The target is an N-acetylmuramoyl-L-alanine amidase domain-containing protein from Paenibacillaceae.

Target sequence: MKQQGNFLLLEKSEFRDWLNKQTVTRKIKTLQVHHTWKLNYTTRKNQDPFDCLEGMRRSHLASGWSATGQHFSILENGLIGVSLDRKLNNAPAGIKGTNGNAICVEIIGNFDKGGDTMTEAQKLSVIHLYACLAISSVFSLTPIT

Starting minibinder sequence: SLSASAKAKLKNALDKFIKRVEKQLEKAKKKNEKDGSSLAKSQIEILEKIIKILKKIEPDEIKNAREKEDIYDDEQ

In silico complex, binder last:
Amino acid sequence: MKQQGNFLLLEKSEFRDWLNKQTVTRKIKTLQVHHTWKLNYTTRKNQDPFDCLEGMRRSHLASGWSATGQHFSILENGLIGVSLDRKLNNAPAGIKGTNGNAICVEIIGNFDKGGDTMTEAQKLSVIHLYACLAISSVFSLTPIT
Amino acid sequence: SLSASAKAKLKNALDKFIKRVEKQLEKAKKKNEKDGSSLAKSQIEILEKIIKILKKIEPDEIKNAREKEDIYDDEQ
């Protein structure tokens, strides 16, 4: 795991242990999966991963948000960017699907027709992340007598 | 280890979560019918695999989970 500026970079295999150290008190009903669109594979491959993540953050602040809009970003190689300024107990900022019960994941790429194709590494990371979050939410928020 | 009552409560909560993900899958399928985007198709694949994983989970396979489960459920 590496930290620089406002972000952590995790390998997929590091995500569960990282999440287990977090406290999630907000009920999670929805995992929102968006793509960055303008930030596509061509643009991304020419940047250091942390510069790429900070670029998204700067764009979101310029749009009037108080922090990075998404909780997580998924790079083309499946690395998971954690937004340190968008905590899990805070709702995401964004357009459609943002609500008090969502976790927002931005997958780097333009997946419209004619653009990029989501890599297997990205798919596996989203699946793993989503399953971990579901388990954590259910077991953290379920009453046990 | 978890009691039978605790296991039943966790299983019920997990089943409710699975039902919410199944609703998301239905939405992704409708989006795919409308625009057929690579994103919509990937969302369907991702959600189907998540549901398969979640349906295989038994509550006693998750160590220490119950120590954090004092909050009442139902997402209202």

Every structure here, and every gain, loss or tie, is computed rather than measured.

The binder's Leu39, in helix 2, rests against target His35 and Phe111. Is L39F predicted to harm or help the complex?

It helps, and this mutant becomes the best design so far. Phe39 keeps those contacts and adds target Val33, His34 and Met118, so the broad ring probably fills the site more fully.

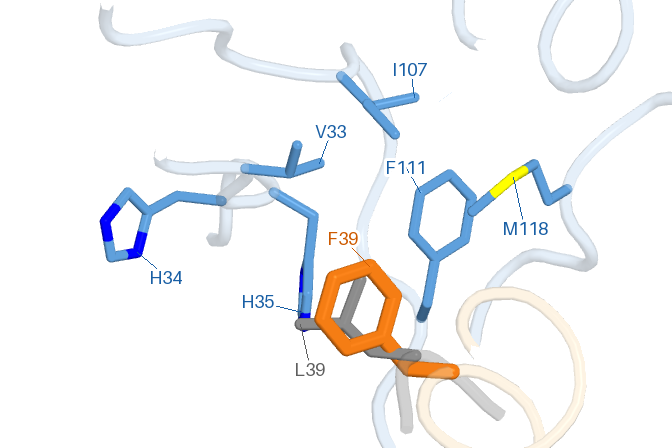
L39F, with the old side chain gray, the new one orange and target residues, including His35, Phe111 and Met118, blue. Dashes in these pictures mark polar contacts in a single prediction; the description keeps to bonds found in a majority of the models.

Binder Phe17, in helix 1, lies against target Lys29, Tyr130 and Ala134, while Arg66, in helix 3, hydrogen-bonds to target Asn20. Following F17E and R66K, how does predicted binding compare with the best design so far?

It is worse. Glu17 hydrogen-bonds to target Tyr130 and touches Phe139, Lys66 has no lasting partner, and the binder shifts, losing helix 1 contacts with target Thr142 and Ile144. Either replacement could be responsible.

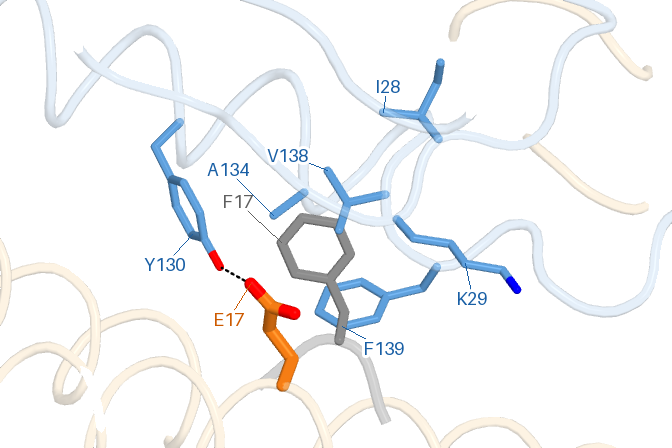
F17E near target Lys29, Tyr130, Ala134 and Phe139.

With F17E alone, which removes the same ring but keeps binder Arg66, is the binder expected to become less sticky?

Yes, far less. It adopts a different pose, with Glu17 hydrogen-bonding to target Tyr130, Ser140 and the Leu141 backbone. A charged group apparently cannot stand in for a ring on this largely nonpolar patch.

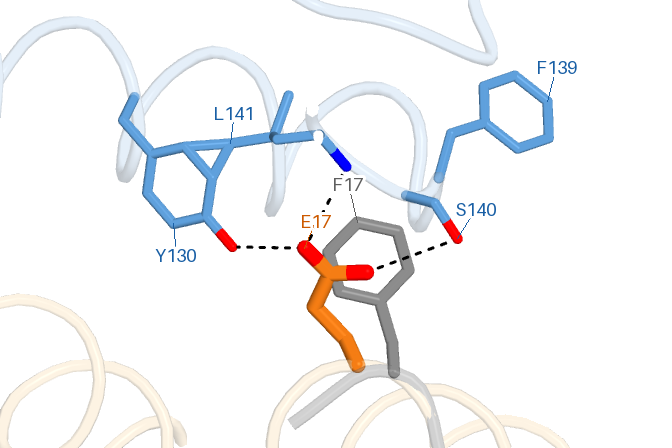
F17E near target Tyr130, Ser140 and Leu141, with the old binder laid onto the new pose.

Binder Phe39 nestles among target Val33, His34, His35, Phe111 and Met118. How does predicted affinity change with F39Q?

It falls sharply. Gln39 touches target His35 and forms a backbone hydrogen bond with Phe111, but the binder shifts and helix 1 loses contacts. The flexible, polar side chain probably fills the site poorly.

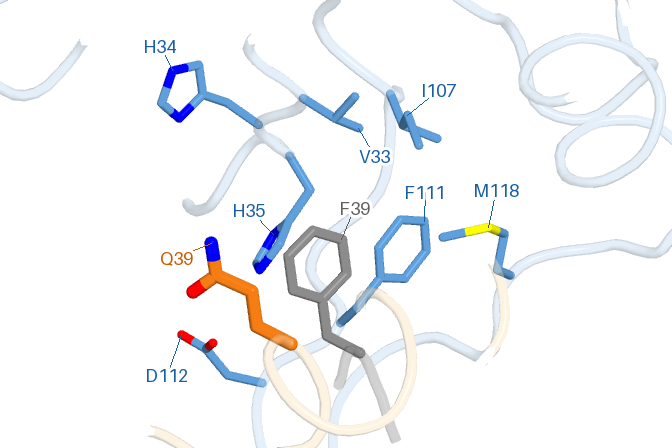
F39Q among target Val33, His35, Phe111 and Met118.

Binder Ile53, in helix 2, only grazes target Ile127 and Ala131. What does I53A do to predicted affinity?

It lowers it greatly. Ala53 makes no lasting target contact, but so small a loss hardly explains the result. Isoleucine may support the binder's own fold.

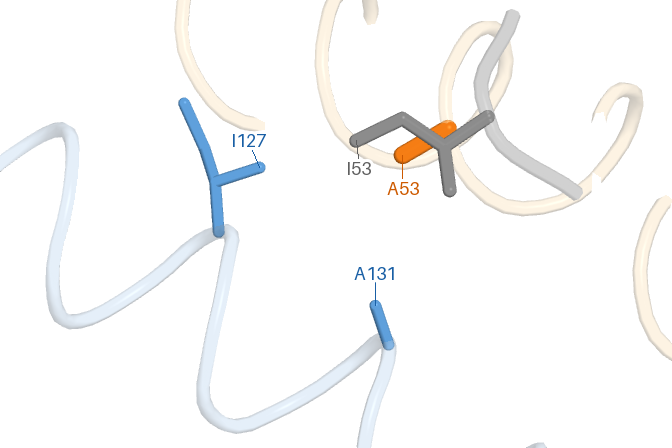
I53A beside target Ile127 and Ala131.

Binder Ser38, in helix 2, brushes target Phe111, and Ile62, in helix 3, leans on target Val138 and Phe139. Do S38N and I62K improve predicted binding?

No, they are roughly neutral and are not kept. Asn38 lies against target Phe111 and hydrogen-bonds to its backbone and that of Asp116. Lys62 loses touch with the target, and some contacts elsewhere disappear. Gains and losses may cancel, or both may be small.

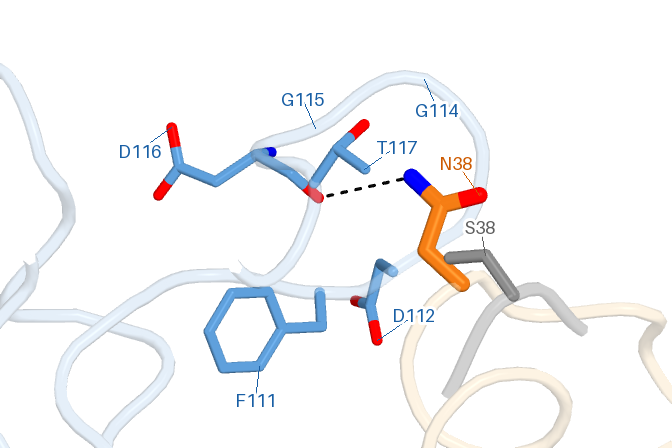
S38N near target Phe111 and Asp116.

Binder Leu54, in helix 2, meets target Ala134, and binder Ile62 meets target Val138 and Phe139. Are L54I and I62T harmful or helpful to the modelled complex?

Very harmful. Ile54 only skims target Ala131 and Ala134, Thr62 has no stable contact, and the binder shifts, losing helix 1 contacts. Since position 62 tolerates lysine in the previous mutant, isoleucine's different branching at 54 is a plausible cause, though it is not tested alone.

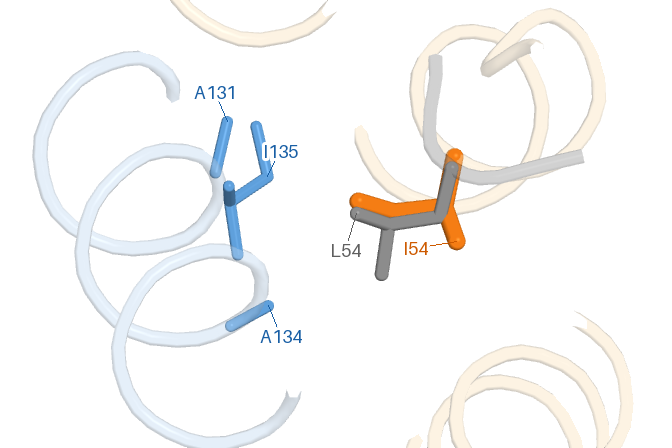
L54I beside target Ala131, Ala134 and Ile135.

Binder Ile46, in helix 2, contacts target Met118, Lys123, Val126 and Ile127, while loop residue Lys68 makes a backbone hydrogen bond to target Arg16. After I46V and K68E, how does predicted binding compare with the best design so far?

It is worse. Val46 keeps only target Lys123 and Val126, Glu68 loses the bond, and the pose shifts. Valine's shorter reach, the reversed charge or both may be to blame.

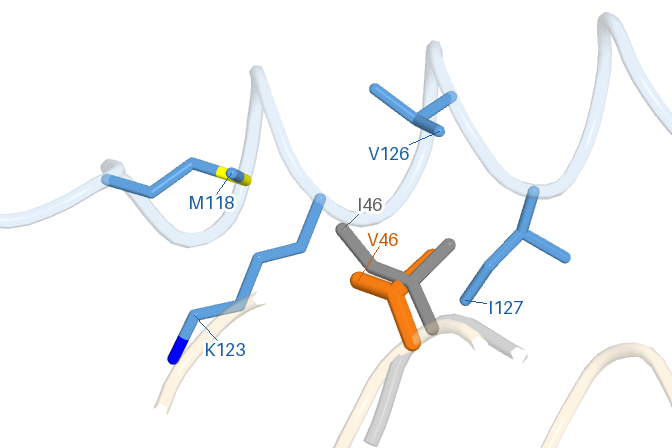
I46V among target Met118, Lys123, Val126 and Ile127.

Binder Lys9, in helix 1, lightly touches target Thr142 and Pro143. With K9N, is the binder predicted to become less sticky?

No, about equally sticky, so Lys9 stays. Asn9 makes the same glancing contacts, suggesting that this side chain contributes little.

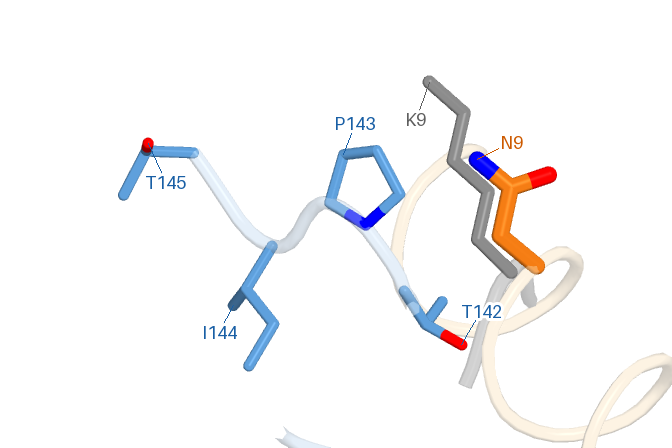
K9N near target Thr142 and Pro143.

Binder Gln24, in helix 1, hydrogen-bonds to target Tyr130 and the Leu31 backbone, and loop residue Glu69 grazes target Arg16. How does predicted affinity change with Q24V and E69D?

It falls steeply. Neither new residue holds a target contact, and the binder shifts. Valine's side chain cannot hydrogen-bond, making Q24V the likelier cause, although this mutant cannot separate the replacements.

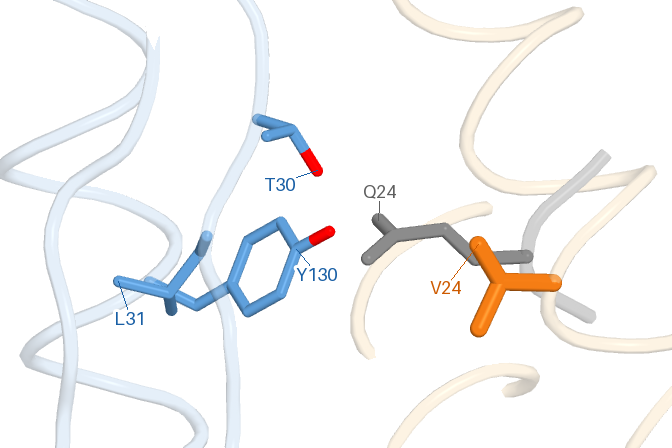
Q24V beside target Thr30, Leu31 and Tyr130.

Binder Phe39 occupies the site around target His35 and Phe111, and binder Glu69 brushes target Arg16. What do F39I and E69P do to predicted affinity?

They lower it. Pro69 still brushes Arg16, but Ile39 reaches only His35 and Phe111, as the original leucine does. Losing the ring probably matters, though proline may contribute.

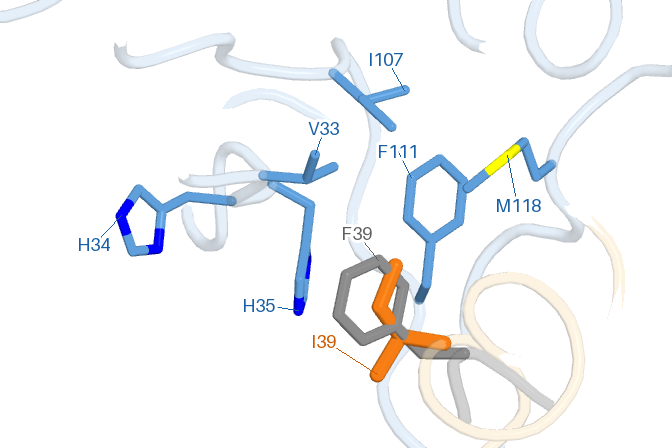
F39I among target Val33, His35, Phe111 and Met118.

Does E69D alone, shortening the binder side chain that grazes target Arg16, improve predicted binding?

No, it is roughly neutral and is set aside. Asp69 forms a salt bridge with Arg16, perhaps too exposed to water to add much. This points to Q24V as the main cause of the earlier steep fall.

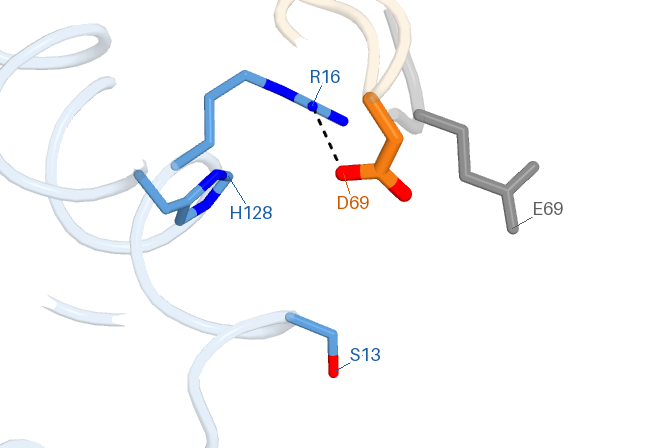
E69D near target Ser13, Arg16 and His128.

Binder Ser38 makes only slight contact with target Phe111. Is S38N by itself predicted to be harmful or helpful?

Neither, so serine stays. Asn38 again hydrogen-bonds to the backbones of target Phe111 and Asp116, possibly just replacing bonds to water. By implication, I62K also has little effect.

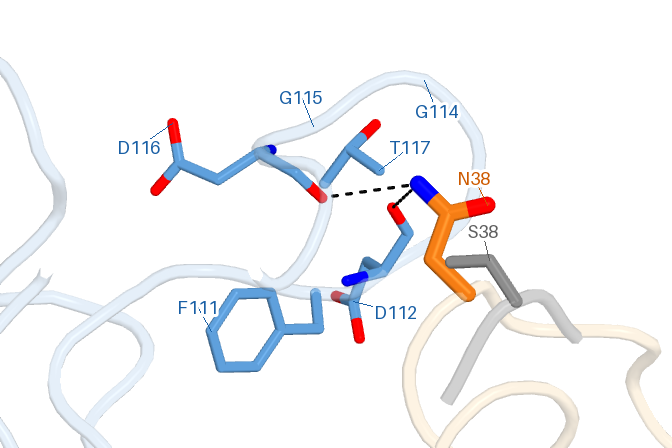
S38N beside target Phe111, Asp112 and Asp116.

Binder Phe39 touches target Val33, His34, His35, Phe111 and Met118, and loop residue Ile57 rests on target Ile135. Following F39Y and I57L, how does predicted binding compare with the best design so far?

It is comparable, and neither is kept. Tyr39 retains target His35, Phe111 and Met118 and hydrogen-bonds to the Val33 backbone, while Leu57 still meets Ile135. Both replacements seem to preserve the useful chemistry.

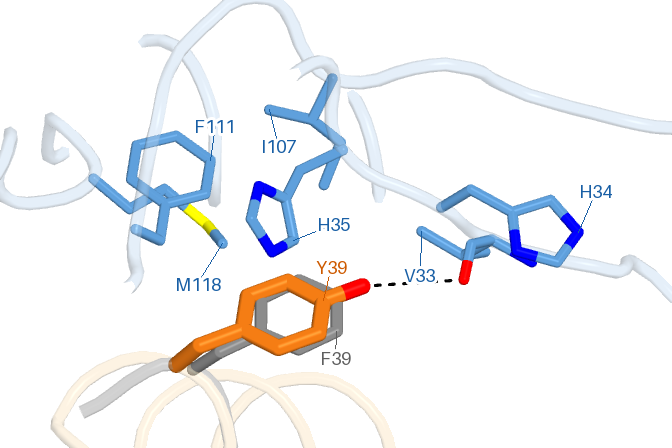
F39Y among target Val33, His35, Phe111 and Met118.

Binder Ile50, in helix 2, presses on target Ile127 and Tyr130, while Glu67, in helix 3, skims target Arg16 and Asn20. With I50V and E67L, is the binder expected to become less sticky?

No, stickier, and both join L39F in the best design so far. Val50 keeps the same partners, and Leu67 makes a backbone hydrogen bond to target Arg16. Binder Phe17, Gln24 and Leu47 gain contacts with target Val138, Thr30 and Tyr130, respectively. The smaller valine may let its neighbours settle closer, but neither replacement can be credited alone.

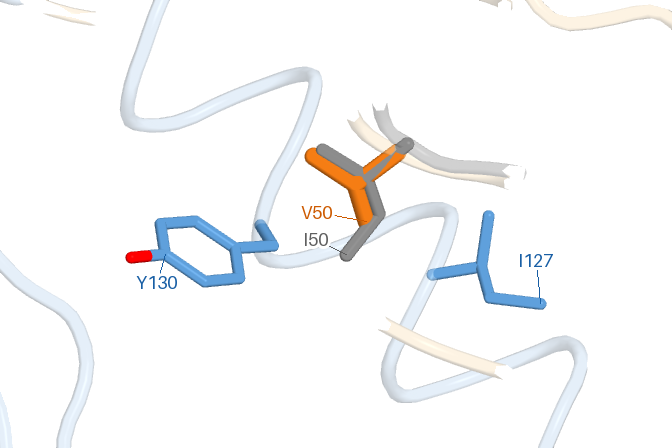
I50V beside target Ile127 and Tyr130.

Binder Ser37, in a loop, has no lasting target contact, and Lys49, in helix 2, lies against target Ile127. How does predicted affinity change with S37T and K49G?

It falls. Thr37 and Gly49 only graze target Phe111 and Ile127, respectively, and the binder shifts, losing helix 1 contacts. Glycine removes the side chain and may loosen the helix.

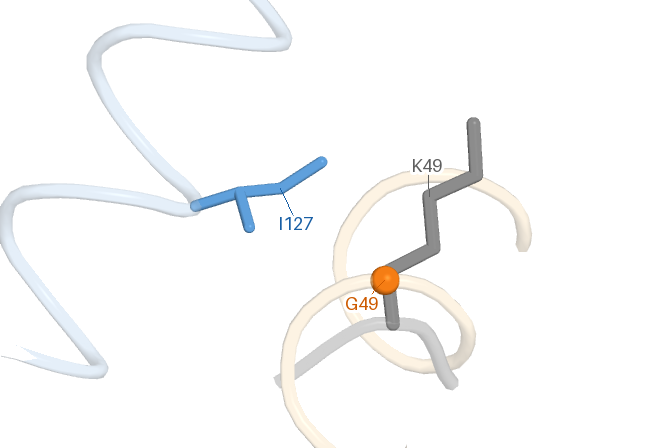
K49G beside target Ile127.

Tyr72, in the binder's last loop, rests on target His128. What does Y72F do to predicted affinity?

It leaves it about unchanged, so tyrosine stays. Phe72 adds target Ala131 and Cys132, while binder Ala13 loses target Thr142. The hydroxyl appears dispensable.

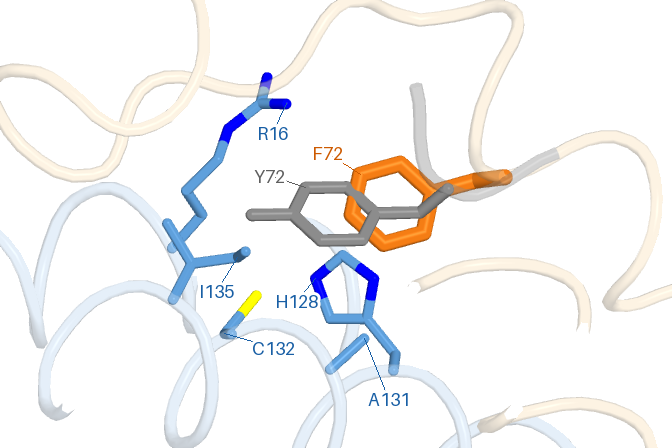
Y72F near target His128, Ala131 and Cys132.

Binder Ser37 has no regular partner on the target. Does S37T alone improve predicted binding?

No, it is roughly neutral and is not kept. Thr37 merely brushes target Phe111, leaving K49G as the likely cause of the paired mutant's decline.

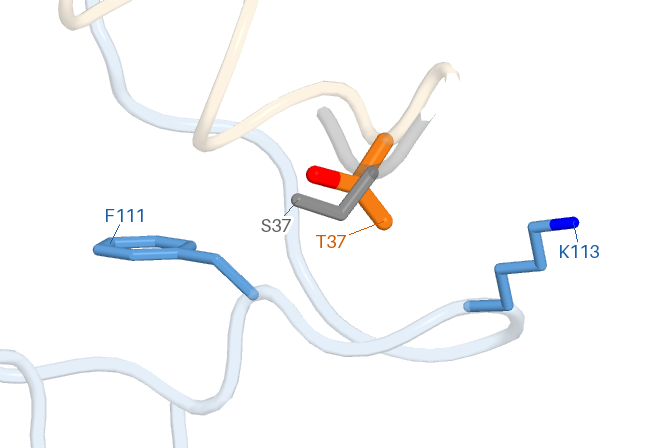
S37T near target Phe111 and Lys113.

The best design overall carries L39F, I50V and E67L, and is predicted to bind far better than the start, with a confidently modelled interface.

Final sequence: SLSASAKAKLKNALDKFIKRVEKQLEKAKKKNEKDGSSFAKSQIEILEKVIKILKKIEPDEIKNARLKEDIYDDEQ

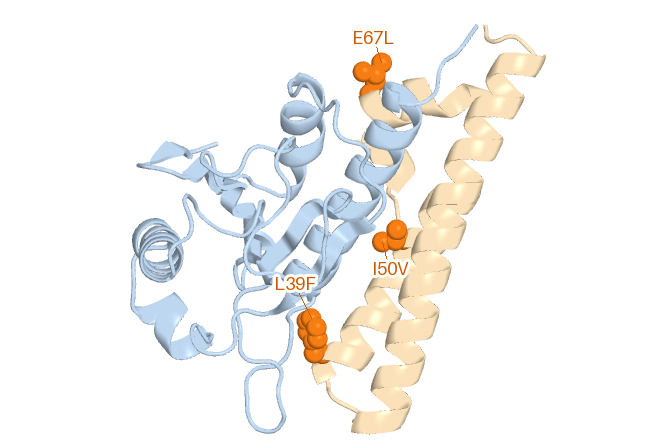
The final complex, with the target pale blue, the binder pale orange and the L39F, I50V and E67L side chains as orange spheres.

The predictions favor an aromatic ring at binder position 39, against target His35, Phe111 and Met118, and phenylalanine at 17, against target Tyr130 and Ala134. They favor glutamine at 24 for its hydrogen bonds to target Leu31 and Tyr130. Along binder helix 2, they favor nonpolar Ile46, Val50, Ile53 and Leu54, plus the long side chain of Lys49, facing the target helix from Lys123 to Ala134. Of these, only Ile53 is tested alone, and Val50's advantage is seen only alongside Leu67.

Binder positions 9, 37, 38, 62, 69 and 72 each tolerate some change, and extra polar bonds at 38 or 69 bring no computed gain. The changes to avoid are trading the rings at 17 and 39 for glutamate and glutamine, respectively, shrinking Ile53 to alanine and, probably, removing Gln24's amide or putting glycine at 49.